# Shaping a minibinder against an Anaerolineae protein

The target is a pyridoxamine 5'-phosphate oxidase N-terminal domain-containing protein from Anaerolineae. Its site consists of largely hydrophobic strands, bordered by loops and helices bearing aromatic and basic side chains.

Target sequence: MPTLPDSFRDLLLPETRAFVVLHTQSEDGDPLLTPMWFSMEDDTLLLNSTPTTRKHKNILANPHIRCLIFDPGNMYRYLDITGTVVDITQQGANLHNQLLAQKYDWDDGTFGENRLIYRVRIDRAKGIE

Starting 63-residue minibinder: NEEENDDVNDPEVRAIAIQMLRLFAKHLKSQGVSKEEIRKRLEAMPALFGYSPELVDAVDDAI

Modelled complex:
Amino acid sequence: MPTLPDSFRDLLLPETRAFVVLHTQSEDGDPLLTPMWFSMEDDTLLLNSTPTTRKHKNILANPHIRCLIFDPGNMYRYLDITGTVVDITQQGANLHNQLLAQKYDWDDGTFGENRLIYRVRIDRAKGIE
Amino acid sequence: NEEENDDVNDPEVRAIAIQMLRLFAKHLKSQGVSKEEIRKRLEAMPALFGYSPELVDAVDDAI
């Protein structure tokens, strides 16, 4: 992971339960903002979704994405992350989705089958406050 | 889904947006922010994803 501002590392901790606003774009360049849950696997940001969503199609067309990770107590404080989706896998994705539901206190809120993990390499990270 | 603005019609996206509002509400409440002020701050957020301010009604129990 490139330079991550030390004073913003708390937003990546599981107990902080920060949320992601994911920006993707279509092959025509149309932007899409999507609320997402996330987790960290070492320096890799993990997202979870299904192949039938608009965000999935956008990522296939353009794997370069942007993520804002917001402080749940202060919406003006966030990490602005530029990333690249470097892997998309079904392996372990149903379990990952269940773990995200537990992290965010979503009572059995897992949705559907055919889950995918999107592994995002963080290319740039900037703290904003 | 292949619908226009498919994220607003996706039940998972709506559920995540509601839980984000819930977590923000719980945090503000723990800081002693009044119910009226919590609702006011939360009502500005749903439009980011194409929802109306009435989405906040789904988390009234947390305010």

All structures and binding effects here, however plausible, were computed rather than measured.

Initially, the binder's first helix lay across target Phe19 and Thr34 to Trp37, reaching the Pro72 loop. Its second helix set Phe49 against the target's strands. Each trial was built on the running best and compared with it.

## The basic edge

Trial 1, Glu12→Arg/Leu48→Trp, reduced predicted binding. Binder Glu12 had formed a salt bridge with target Arg115, while Leu48 only grazed target Leu33. An arginine facing another arginine might be repelled, but the variant could not be placed reliably, so its contacts are unknown.

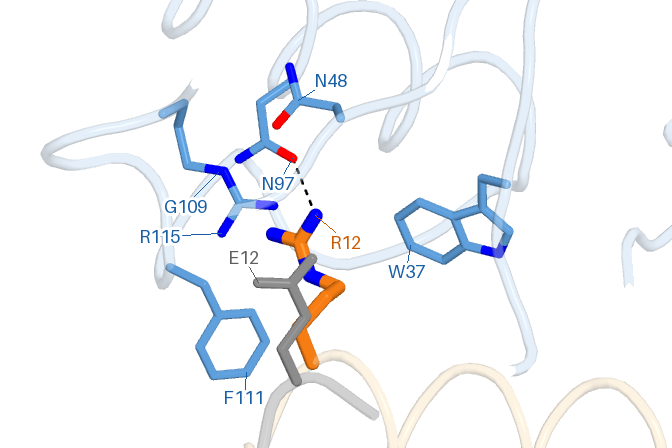
Glu12→Arg near target Trp37, Asn97 and Arg115, with the old side chain gray, the new one orange and target residues blue. Each close-up shows one of several predicted models, with close polar atoms joined by dashes; the text goes by what most predictions agree on, which may be fewer bonds.

With Asp10→Glu/Leu23→Arg in trial 2, computed binding went up sharply. Both original residues had scarcely reached the target. Now Glu10 formed a salt bridge with target Lys55, and Arg23 lay against target Phe19 and Pro72. Longer reach may have helped at either position, and both swaps entered the running best.

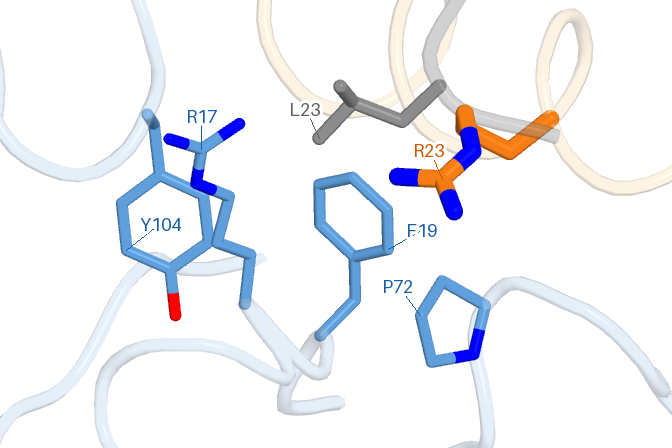
Leu23→Arg beside target Arg17, Phe19, Pro72 and Tyr104.

## The hydrophobic strands and their rim

In trial 3, Glu4→Val/Phe24→Tyr, the modelled interface deteriorated badly. Binder Phe24 had rested on target Phe70, Pro72 and Met75, whereas tyrosine met Gly73 and Met75. Its hydroxyl may suit that nonpolar patch poorly, although the swap at binder position 4 also removed a faint contact with target Arg54.

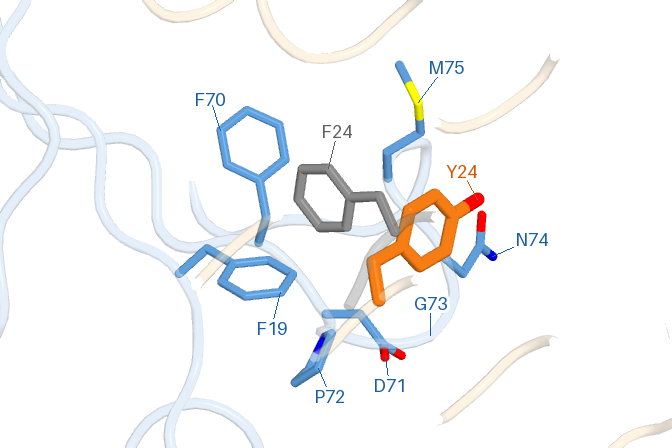
Phe24→Tyr among target Phe70, Pro72, Gly73 and Met75.

Trial 4, Ile16→Val/Phe49→Asp, was expected to give a much weaker binder. Valine kept target Pro35, Met36 and Trp37 but lost Phe19. Aspartate gave up the phenylalanine's hold on target Val21, Leu33 and Pro35, and the binder shifted. A carboxylate is costly to bury against such residues, making it the likelier culprit.

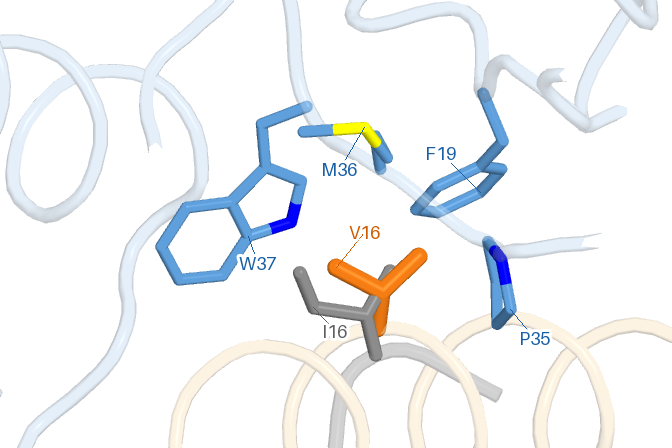
Ile16→Val with target Phe19, Pro35, Met36 and Trp37.

Ala17→Ile/Arg23→Phe greatly reduced predicted binding in trial 5. Binder Phe23 covered target Phe19 and Pro72, as arginine had. Ile17 pressed on target Pro35, which alanine had only brushed, while binder Val13 lost target Thr34. Extra bulk may have disturbed the seating of the helix.

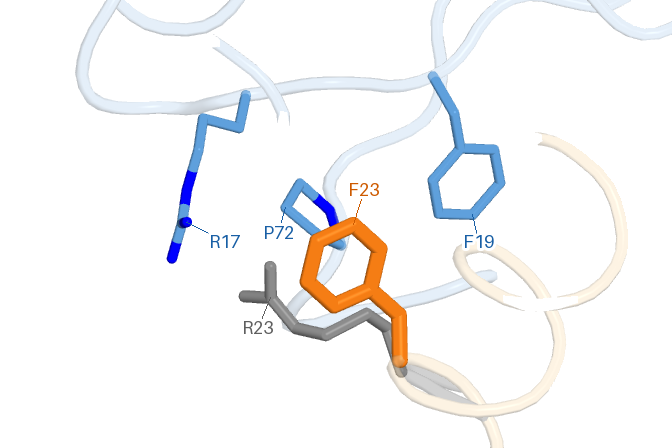
Arg23→Phe next to target Arg17, Phe19 and Pro72.

Computed binding went down steeply with Glu4→Asp/Ala17→Val in trial 6. Either acid merely skimmed target Arg54. Valine, like isoleucine, leaned on target Pro35, and binder Val13 and Met20 parted from target Thr34 and Val21, respectively. A branched side chain here seemed to gain its contact at its neighbours' expense.

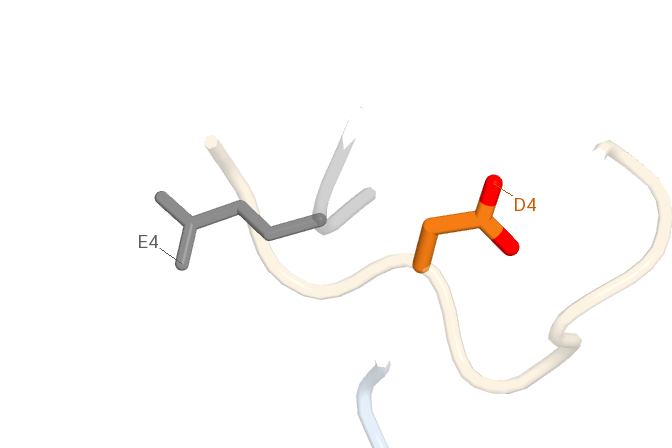
Glu4→Asp, with the old binder overlaid on the new pose and no target residue near enough to draw.

Trial 7 paired Glu2→Arg/Ala17→Arg, and the modelled interface deteriorated markedly. Binder position 2 had no lasting contact before or after, and the arginine at 17 hardly met target Pro35. Elsewhere, binder Met20 lost target Val21 and binder Phe49 lost target Pro35, again suggesting that bulk at 17 unsettles nearby packing.

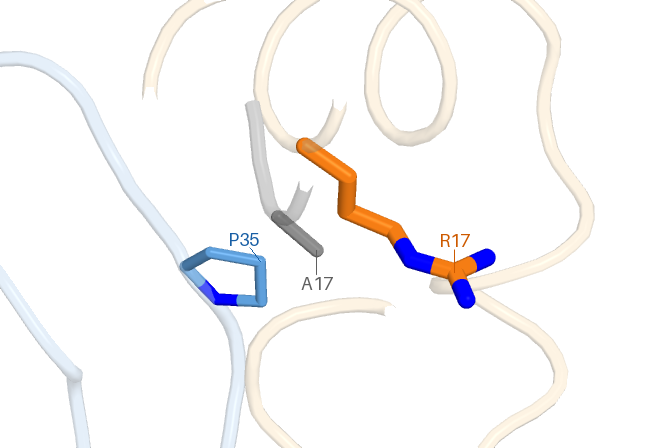
The binder's Ala17→Arg swap beside target Pro35.

Phe24→Ile/Leu48→Ala, in trial 8, was expected to make a far weaker binder. Isoleucine retained target Met75 but not Phe70 or Pro72, and alanine fell short of target Leu33, where leucine had rested. Both swaps removed hydrophobic contact, so either could have been responsible.

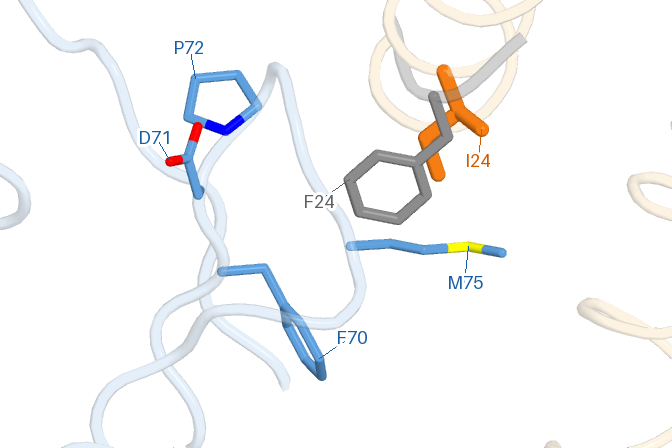
Phe24→Ile with target Phe70, Pro72 and Met75.

## Along the first helix to the Asn74–Tyr76 loop

Trial 9, Glu4→Gly/His27→Tyr, left predicted binding essentially unchanged. Histidine had touched target Gly73 and Asn74, hydrogen-bonding to the Gly73 backbone. Tyrosine bonded to target Asn74 and extended over Met75 and Tyr76, while binder Gly4 made a backbone hydrogen bond to target Arg54. Loss of the salt bridge from binder Glu10 to target Lys55 may have offset these gains. Neither swap was kept.

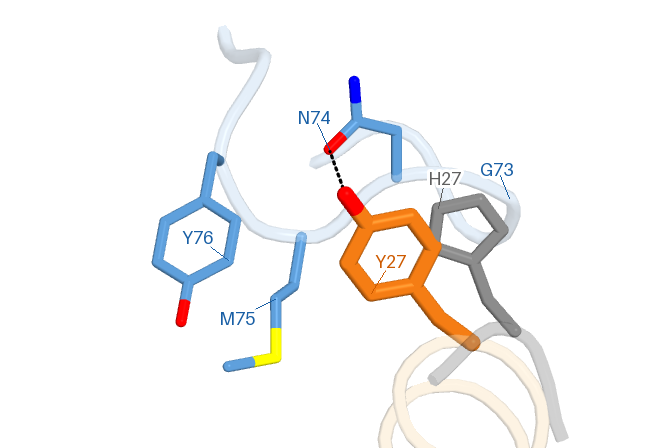
His27→Tyr along target Gly73, Asn74, Met75 and Tyr76.

With Ile16→Ala/His27→Tyr in trial 10, the modelled interface improved. Tyrosine again engaged target Asn74, Met75 and Tyr76. Alanine lost target Phe19 but kept Pro35, Met36 and Trp37, and binder Glu10 gained a salt bridge to target Arg115. Since tyrosine had brought no net gain alongside Gly4, the smaller residue at 16 may have helped the helix settle. This became the running best.

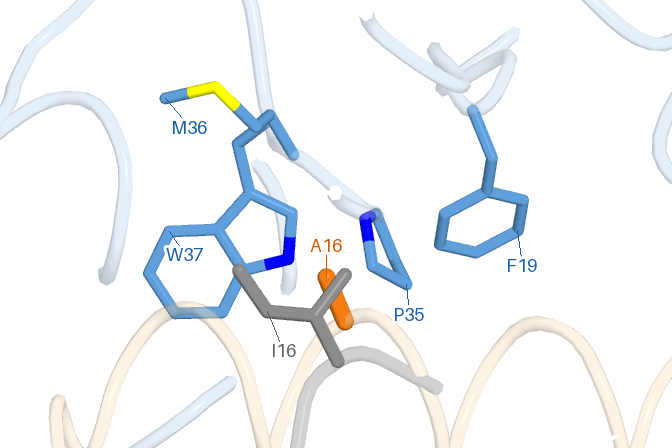
Ile16→Ala facing target Phe19, Pro35, Met36 and Trp37.

Trial 11, Arg23→Phe/Leu48→Trp, sent computed binding far down. Phenylalanine still lay on target Phe19 and Pro72 but could not reproduce arginine's hydrogen bond to the Pro72 backbone. Tryptophan made fuller contact with target Leu33, while binder Glu10 lost its pairing with target Lys55. Added aromatic surface apparently did not repay the polar losses.

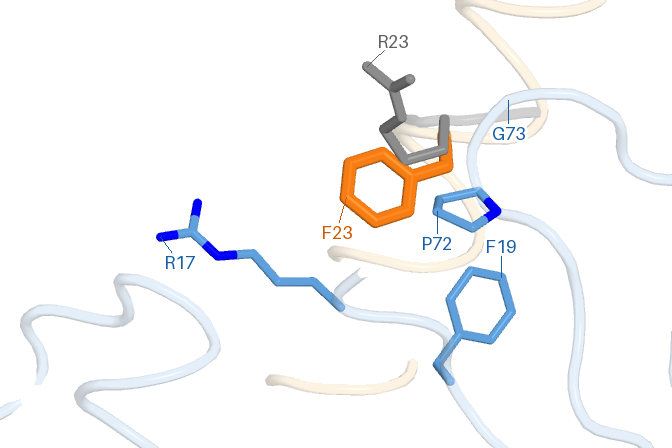
Arg23→Phe near target Arg17, Phe19, Pro72 and Gly73.

Predicted binding was reduced by Glu10→Asp/Phe24→Tyr in trial 12. The shorter acid preserved salt bridges to target Lys55 and Arg115 but dropped a hydrogen bond to Ser49. Tyrosine kept target Met75 and lost Phe70, as in trial 3. Either loss could have mattered.

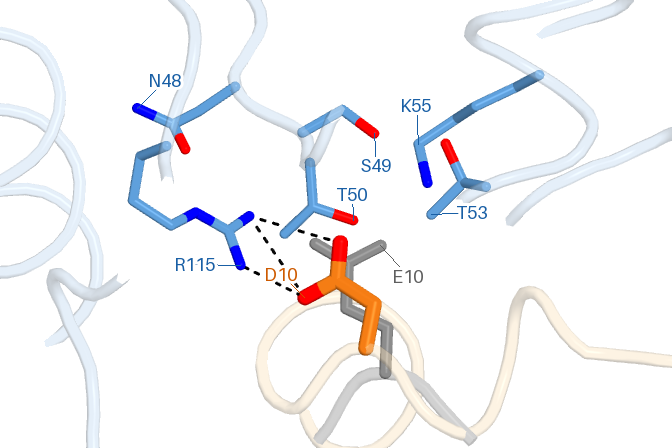
Glu10→Asp among target Ser49, Lys55 and Arg115.

In trial 13, Tyr27→Pro/Phe49→Ser, the modelled interface deteriorated severely. Proline surrendered target Asn74, Met75 and Tyr76, only grazing Gly73, and may also have strained the helix. Small, polar serine left target Val21, Leu33 and Pro35 without their aromatic partner.

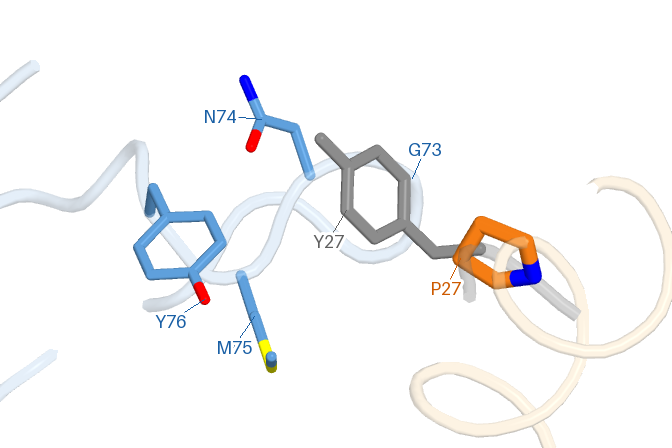
Tyr27→Pro beside the target loop from Gly73 to Tyr76.

Leu28→Phe/Phe49→Met was expected to yield a weaker binder in trial 14. Binder position 28 touched target Met75 with either side chain. Methionine, though hydrophobic, found no stable hold on target Val21, Leu33 or Pro35, suggesting that this patch prefers a broad, rigid ring.

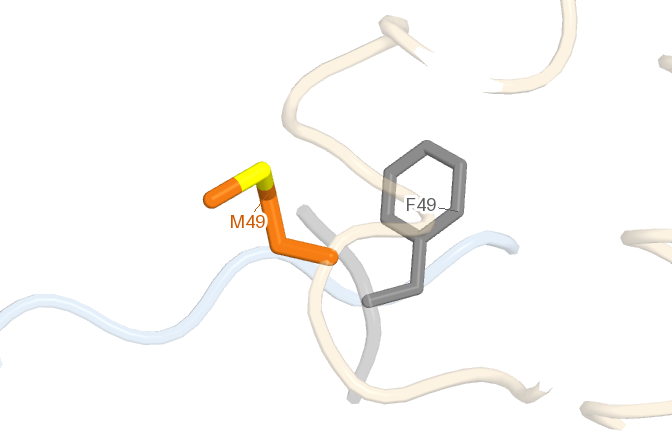
Phe49→Met, with the old binder superimposed on the new pose and no target residue close enough to show.

Trial 15, Glu2→Arg/Phe24→His, improved predicted binding. Binder position 2 still made no steady contact. Histidine lay against target Tyr76, and binder Met20 took over the phenylalanine's former partners, target Phe70 and Met75. Binder Tyr27 lost target Met75 and its hydrogen bond to Asn74. The repacking plausibly explains the gain, though the charge reversal at 2 may have contributed. Both swaps joined the running best.

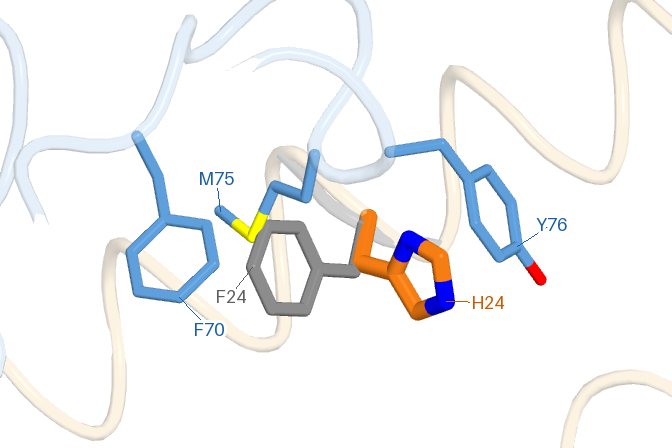
Phe24→His with target Phe70, Met75 and Tyr76.

## The Val21 patch and the Arg115 edge

Computed binding went down heavily in trial 16, Arg23→Tyr/Phe49→Glu. Tyrosine kept arginine's contacts with target Phe19 and Pro72, but glutamate abandoned target Val21, Leu33 and Pro35, probably because its charge favors water. The salt bridges from binder Glu10 also disappeared.

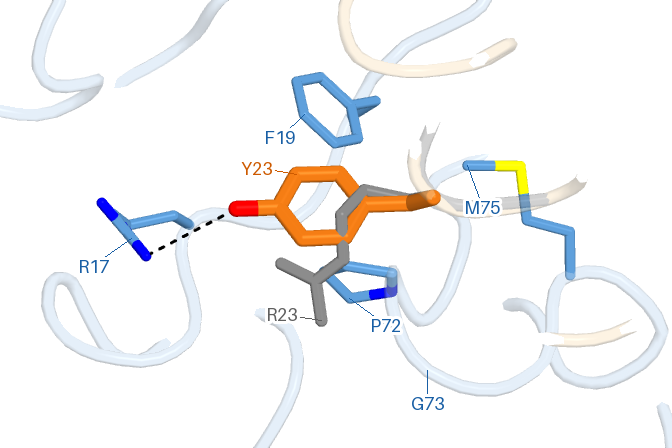
Arg23→Tyr near target Arg17, Phe19 and Pro72.

With Glu10→Asn/Glu12→Asn in trial 17, predicted binding was reduced. Binder Asn10 only brushed target Lys55 and Arg115, where glutamate had formed salt bridges. Asn12 kept a hydrogen bond to target Asn97 but lost Trp37 and Arg115. These shorter, neutral amides seemingly lacked the charge and reach that suit this edge.

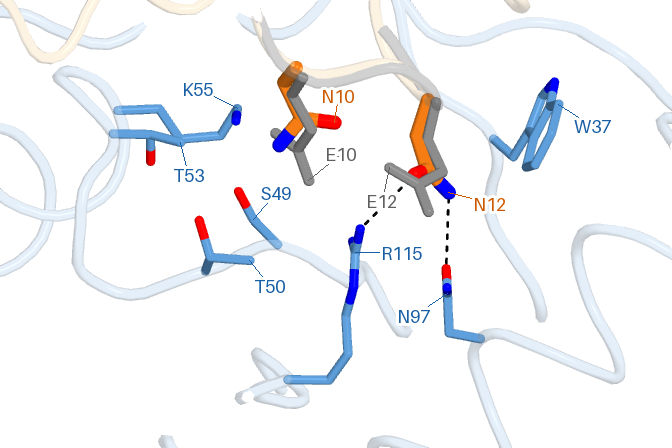
Glu10→Asn/Glu12→Asn among target Trp37, Lys55, Asn97 and Arg115.

## The interface as a whole

The best design came from trial 15 and was expected to be a much stronger binder than the start. It carried Glu2→Arg/Asp10→Glu/Ile16→Ala/Leu23→Arg/Phe24→His/His27→Tyr.

Final sequence: NREENDDVNEPEVRAAAIQMLRRHAKYLKSQGVSKEEIRKRLEAMPALFGYSPELVDAVDDAI

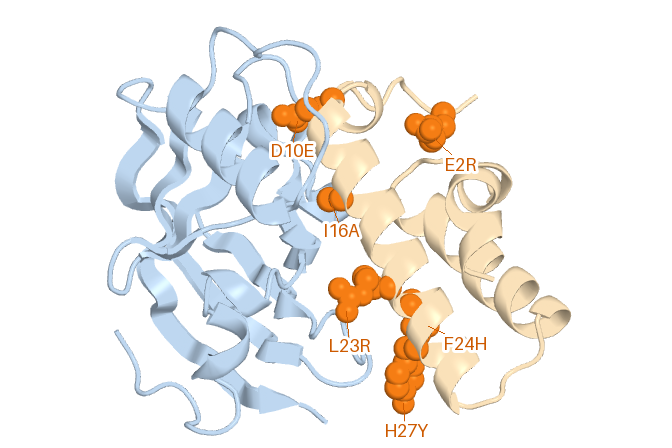
The final complex, with the target pale blue, the binder pale orange and side chains that differ from the start as orange spheres.

Because the swaps came in pairs, preferences at single positions remain inferences. The predictions favor glutamates at binder positions 10 and 12, facing the basic edge formed by target Lys55 and Arg115. They favor alanines at 16 and 17, where the helix crosses target Pro35, with binder Val13, Met20 and Phe49 covering the hydrophobic strands and Gln19 hydrogen-bonding to target Trp37. Farther along the helix, they favor arginine at 23 over target Phe19 and Pro72, and histidine at 24 with tyrosine at 27 against target Tyr76.

On the binder, the predictions argue against enlarging position 17, neutralizing the acids at 10 and 12, placing an aromatic at 23, or using tyrosine or isoleucine at 24. They also favor leaving Phe49 alone: every replacement tried, whether charged, polar or hydrophobic, lost its modelled hold on the target's strands.